# Side-chain replacements in a minibinder against ribosomal protein uL22

The starting design was a 70-residue minibinder with three helices and an acidic tail, modelled against uL22, a protein of the bacterial large ribosomal subunit.

Target sequence: MIEGRTYQRFVRMSPMKARRVVELVKGKPVPEALAILEFLPQKPARILKKAIEHAVANAINKAGEIRVKPEDFYVKDLRVDRGPMYKRIRPWSMGRAVIIRKRTSHITVVVEEKEGKERR

Starting design: QLSPETEAAFERTFRRFVREGSADDFEELQDLMERDPPNPYAPYYDEIERTLREMAERQGGEEEEDDDDD

The two are predicted to dock like this:
């Protein structure tokens, strides 16, 4: 089975909000997953769409580009892990500054060739 | 993968970020990484993480969680 992976670090995205989007597309065929993500308005959808596209490109490169197409793959795994936090300072009402914690995410995508079908 | 112009811009911002540890520079790095495939940036990941850890250790005070999906 041909498999493609991508891993993105330090993504500006809440892991908890992103996991809701993950549930909608994990396990689906790649064309269906990308269509769903293109339709969704949330920021994680755009980011995850690009990540899936990179994983598919990696799989096609591994297989030699003529023999496989994106529709031959499904989203085997899609994970969003917590990344490091960083801080910014913002003005606050009542004359005080506040420290804003900003979260990052790490994305792992695995796409895999569908079972048992000959390539056409 | 990366155009020479994109790589040069990333490298300048990366060097400034490591030197100064500013959130503005890190967010500029995030914007650049979002535009391009993530693997071209793998050589920078360890130093980015190290610099972020050092930044997080420097400040205390009242804190709030930012929601950047809104």
């Amino acid at each position: 089975m041909i498999e493609g992976r991508t891993y993105q670090r330090f993504v500006r995205m809440s892991p908890m909000k992103a996991r809701r989007v993950v549930e909608l597309v994990k396990g689906k065929p790649v064309p269906e997953a990308l269509a769903i993500l293109e339709f969704l308005p949330q920021k994680p959808a755009r980011i995850l769409k690009k990540a899936i596209e990179h994983a598919v490109a990696n799989a096609i490169n591994k297989a030699g580009e003529i023999r496989v197409k994106p529709e031959d793959f499904y989203v085997k795994d899609l994970r969003v892990d917590r990344g490091p936090m960083y801080k910014r300072i913002r003005p606050w009402s009542m004359g005080r500054a506040v420290i804003i914690r900003k979260r990052t995410s790490h994305i792992t995508v695995v796409v895999e060739e569908k079972e048992g079908k000959e390539r056409r | 993968q990366l155009s020479p112009e994109t790589e040069a811009a990333f490298e300048r911002t990366f060097r400034r970020f490591v030197r100064e540890g500013s959130a503005d520079d890190f967010e500029e790095l995030q914007d650049l990484m979002e535009r391009d495939p993530p693997n071209p940036y793998a050589p920078y990941y360890d130093e980015i993480e190290r610099t972020l850890r050092e930044m997080a250790e420097r400040q205390g005070g009242e804190e709030e969680e930012d929601d950047d999906d809104d």

The binder's second and third helices lay against the target's strands. Binder residues F26, Y45, I48, E49 and L52 gathered around target F10, while D24, E27 and D31 paired with the target arginines R88 and R12. The acidic end of the binder ran along a basic stretch that included target R101, K102 and R103.

All structures and binding outcomes here are computed predictions, not assay measurements. Each candidate was made from, and compared with, the current lead, initially the starting design.

## E27W

The replacement E27W, in helix 2, was predicted to bind much more weakly. The glutamate had rested against target Y86 and R88, hydrogen bonding to the tyrosine and forming a salt bridge with the arginine. Tryptophan is bulky and cannot supply that charge, which may be why the candidate could not be placed reliably on the target.

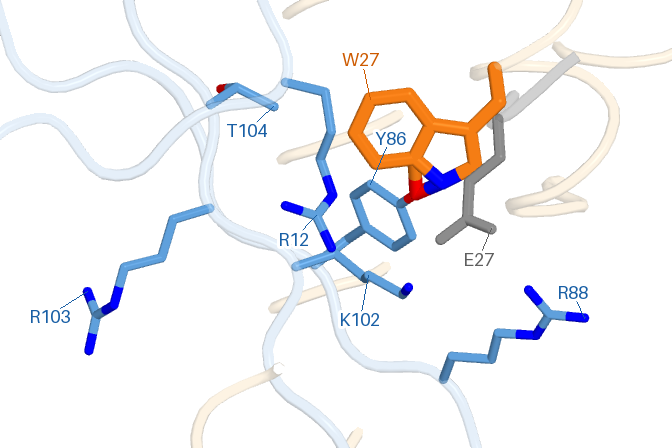
E27W, with the old side chain in gray, the new one in orange and target residues, including Y86 and R88, in blue. Throughout, dashed lines are the polar contacts of just the one model drawn; some don't hold up in repeat predictions, and the text doesn't count them.

## Q30K

With Q30K, predicted binding was weaker. This helix 2 glutamine had hydrogen bonded to target R12 and to the backbone of target F10. No dependable bound structure emerged, but lysine plausibly disrupted those bonds and brought a positive charge too near the arginine.

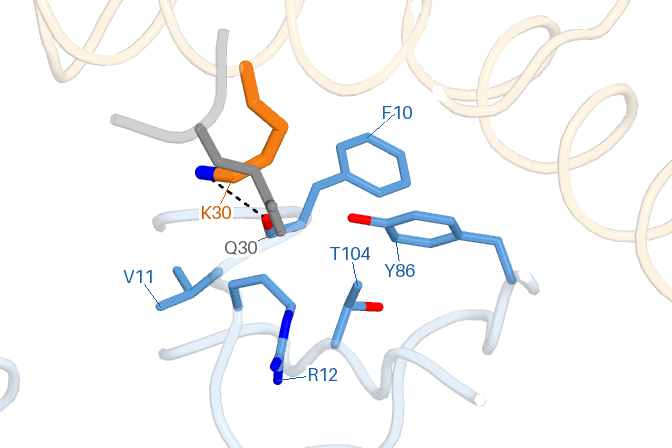
Q30K beside target F10, V11 and R12.

## E27V, E62F and E65D

The candidate combining E27V, E62F and E65D was expected to bind far more weakly. Valine removed the charge facing target R88. Binder E62 had made a backbone hydrogen bond with target I99, and binder E65 had paired with target R101 and R103. The new contacts were uncertain, and the effects of the replacements could not be separated.

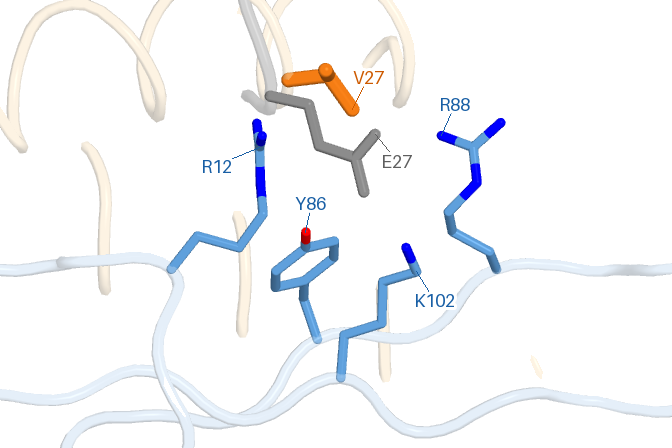
E27V laid onto the earlier pose, near target Y86 and R88.

## I48L

I48L, in helix 3, weakened predicted binding greatly. The isoleucine had leaned on target F10, whereas the leucine candidate had no well-defined placement. These side chains share size and hydrophobicity but branch differently, suggesting that exact shape mattered beside the ring.

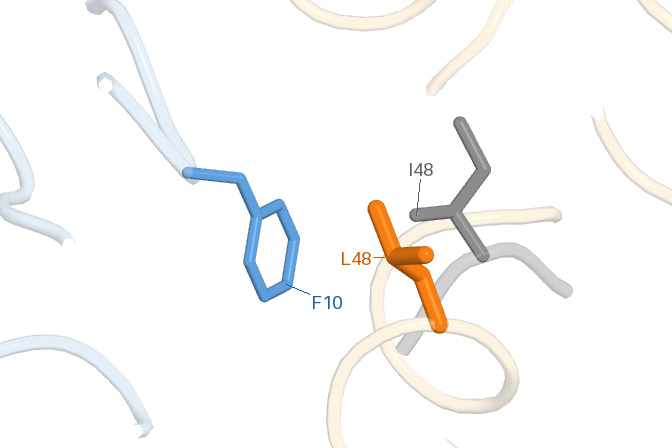
I48L next to target F10.

## D24N, E27Y and E49T

Together, D24N, E27Y and E49T gave much weaker computed binding. Binder D24 and E27 had formed salt bridges with target R88, and binder E49 with target R9. Removing these acids probably spoiled the match to a basic surface, although no trustworthy complex was available to show it.

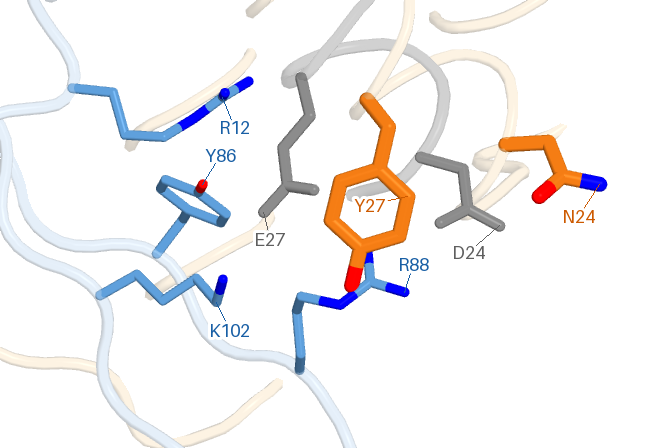
E27Y and D24N superimposed on the earlier pose, with target R12, Y86 and R88.

## E27N

The E27N candidate was predicted to bind far more weakly, and its position on the target was unresolved. Asparagine can hydrogen bond, but it is neutral and shorter than glutamate. Polarity alone thus seemed insufficient beside target Y86 and R88. A need for glutamate's charge and reach would explain the tryptophan result too.

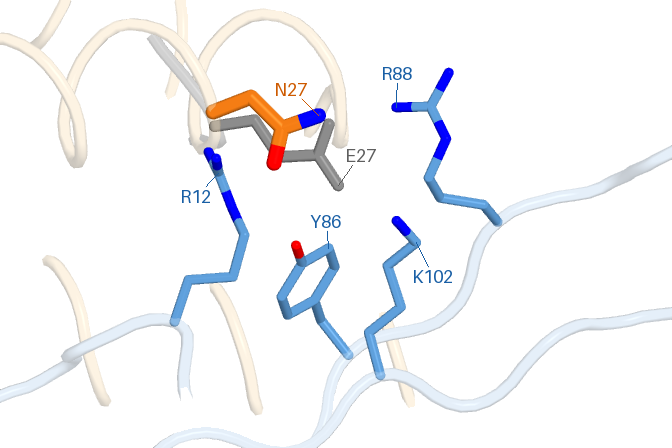
E27N overlaid on the earlier pose beside target Y86, R88 and K102.

## D46N, I48L and A56M

Modelled binding became much weaker with D46N, I48L and A56M, all in helix 3. Binder D46 had lacked a persistent contact, I48 had touched target F10, and the A56 backbone had hydrogen bonded to target K87. The candidate could not be positioned with confidence. Given its effect alone, I48L may have sufficed, so little could be inferred about the other replacements.

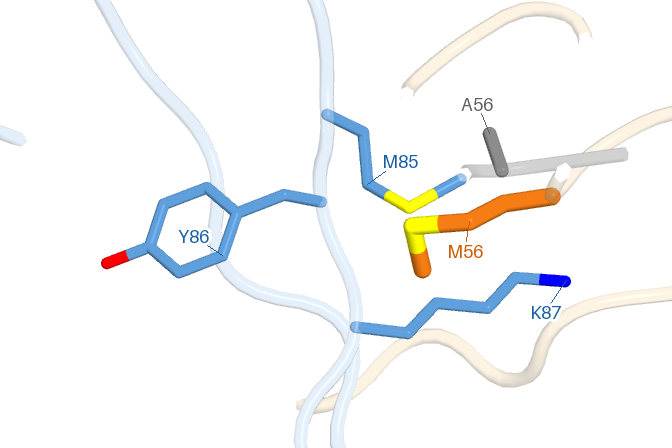
A56M laid onto the earlier pose near target M85, Y86 and K87.

## F26L

F26L led to a large loss in predicted binding. From helix 2, the phenylalanine had contacted target F10, Y86 and T104. The smaller leucine presumably could not fill the space between them as a flat aromatic ring did, though its own contacts remained undetermined.

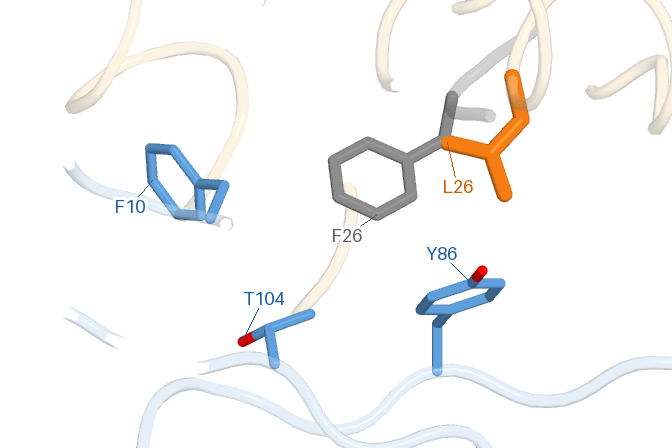
F26L superimposed on the earlier pose among target F10, Y86 and T104.

## E62M

The candidate carrying E62M was computed to bind much more weakly and had no reliable bound arrangement. Binder E62, late in helix 3, had shared a backbone hydrogen bond with target I99. Methionine could in principle keep that bond, so the contacts did not explain the result.

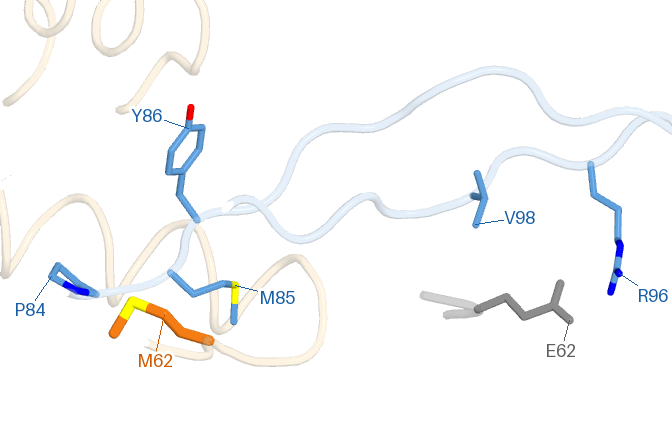
E62M overlaid on the earlier pose, with target M85, R96 and V98.

## N39D

With N39D, the binder was predicted to bind much more tightly, and this candidate became the current lead. At the start of helix 3, the asparagine had grazed target Y7, while the aspartate only brushed target N58. Elsewhere, binder Y45 gained a hydrogen bond to the backbone of target R9, and hydrogen bonds from the binder backbone to target K87 and I99 disappeared.

Such light local contact did not account for so large a gain. Aspartate often stabilizes the beginning of a helix, and its charge may also have suited the basic target.

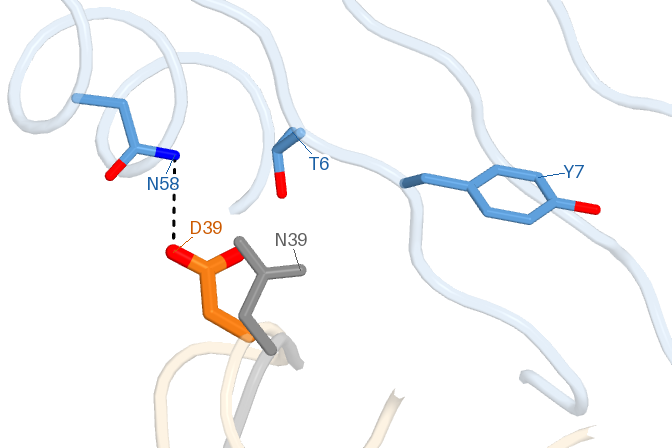
N39D near target T6, Y7 and N58.

## S22D, Q30M and P37F

Adding S22D, Q30M and P37F made predicted binding far weaker than that of the N39D lead. Binder position 22 stayed without a lasting contact. M30 lay against target F10, R12 and Y86 but lacked the glutamine's hydrogen bonds. F37 kept the proline's contact with target H54 and reached target N58, while neighboring binder P38 left target Y7 and Q8. Lost hydrogen bonds, a less rigid loop or both could have been responsible.

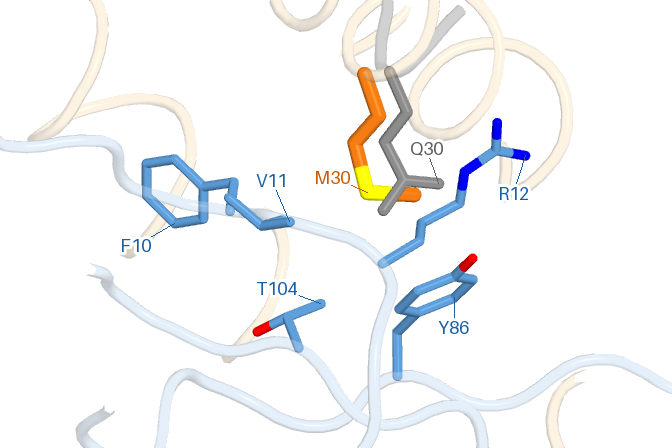
Q30M with target F10, R12 and Y86.

## E7R

E7R left predicted binding essentially unchanged and was not carried forward. Neither side chain at this helix 1 position engaged the target steadily, which probably explains why reversing the charge was tolerated.

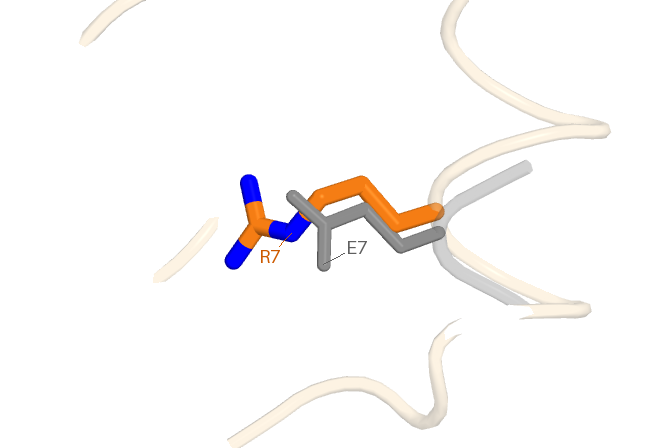
E7R, with no target residue close enough to be drawn.

## D31L, Y45W and E65A

The combination of D31L, Y45W and E65A was expected to bind more weakly. L31 gave up the salt bridge with target R12. W45 touched target Y7 as well as R9 and F10, but lost the tyrosine's hydrogen bond to the R9 backbone. A65 made backbone hydrogen bonds with target I99 and R101, which the glutamate had only skimmed in the current lead. These and other gains apparently did not offset the lost polar contacts, although no single replacement could be blamed.

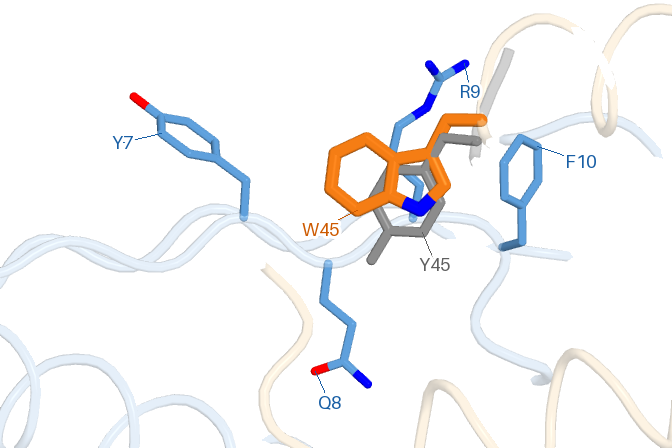
Y45W alongside target Y7, Q8, R9 and F10.

## E28R, D66E and D68L

Tighter binding was predicted for E28R, D66E and D68L, which joined N39D in the current lead. Binder position 28 had no stable contact before or after. In the previous lead, binder D66 had paired with target R103, and binder D68 had engaged target S14 and K17; neither new residue held on to the target. The binder shifted, and its P38 gained contact with target T6. The contacts offered no clear explanation, and the gain belonged to the set as a whole.

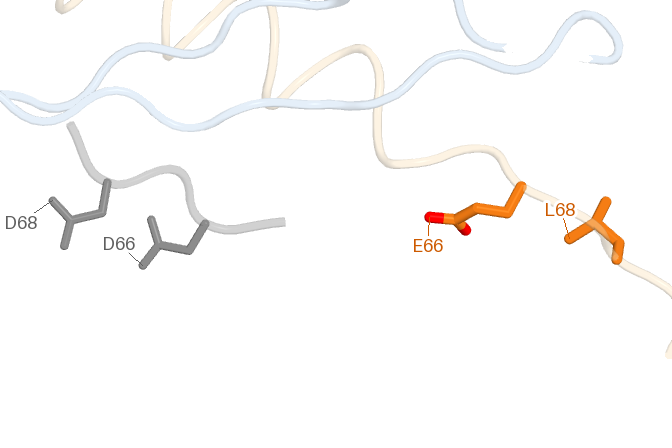
D68L and D66E, with the old binder laid onto the new pose and no target residue near enough to be drawn.

## P38D

The P38D candidate was modelled as binding much more weakly than the current lead. The loop proline had nestled against target T6, Y7, Q8 and H54, whereas aspartate hydrogen bonded to target T6, H54 and N58. The binder moved, and its E34, D39 and Y45 lost hydrogen bonds to target K50, N58 and R9, respectively. Proline's rigid, nonpolar ring may have held the surrounding segment in place.

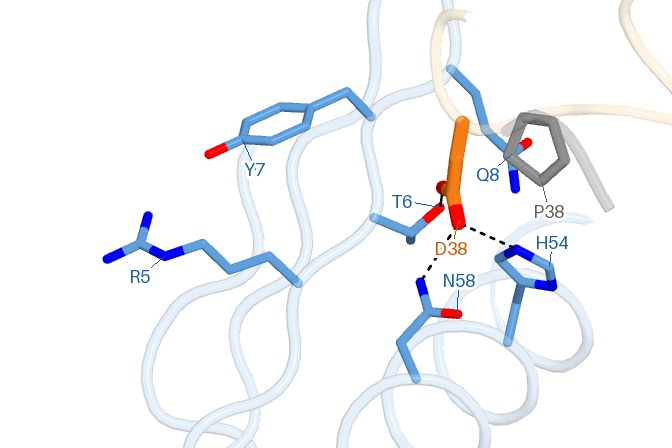
P38D among target T6, Y7, Q8, H54 and N58.

## A23Q, E27W and Y45E

Predicted binding weakened sharply with A23Q, E27W and Y45E, and no convincing complex was obtained. Glutamine may have crowded the spot where binder A23 met target Y86 and R88. Tryptophan removed the acid that paired with target R88 and K102, and Y45E took away the ring lying on target R9 and F10. E27W had been damaging alone, so the contribution of the others was unclear.

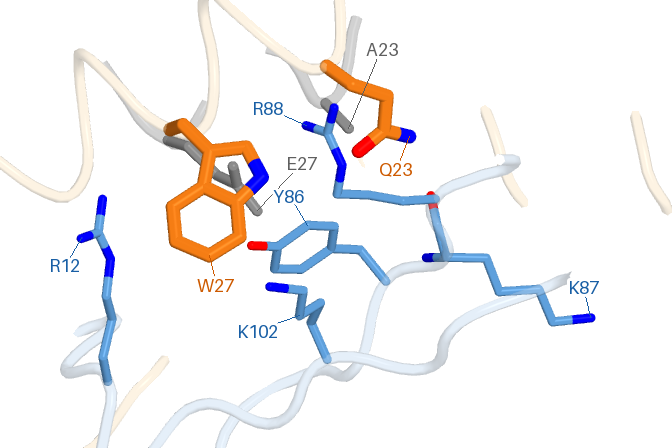
E27W and A23Q laid onto the earlier pose near target Y86, R88 and K102.

## The final design and what the target favors

The best design carried E28R, N39D, D66E and D68L. It was predicted to bind much more tightly than the starting design, through a confidently modelled interface.

Final design: QLSPETEAAFERTFRRFVREGSADDFERLQDLMERDPPDPYAPYYDEIERTLREMAERQGGEEEEEDLDD

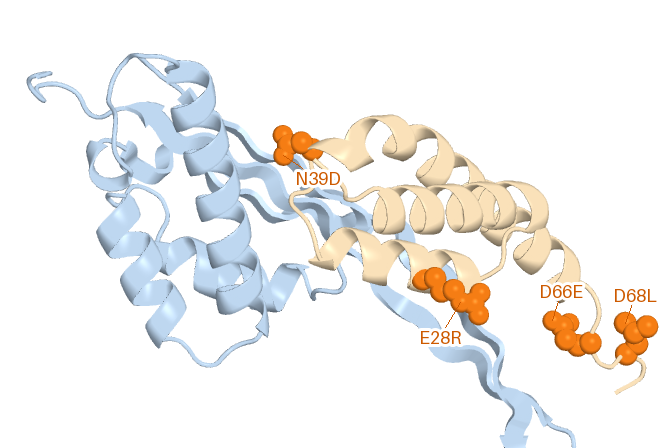
The final complex, with the target in pale blue, the binder in pale orange and side chains that differ from the start as orange spheres.

The predictions favored a closely fitted hydrophobic patch around target F10, with an aromatic ring at binder position 26 and isoleucine at 48, supported by binder M33, Y45 and L52. Around it, binder acids at 24, 27, 31, 34, 46 and 49 met target R88, R12 and R9. Glutamate at 27 had the strongest support, and hydrogen-bonding glutamine was preferred at 30. At the turn into helix 3, the models favored proline at 38 followed by aspartate at 39.

The predictions argued against leucine at binder position 26 or 48, neutral residues at 27, lysine at 30, aspartate at 38 and, for unclear reasons, methionine at 62. Position 7 tolerated a charge reversal, and the contacts of tail positions 66 and 68 appeared dispensable, leaving helices 2 and 3 and the loop between them to carry the modelled interface.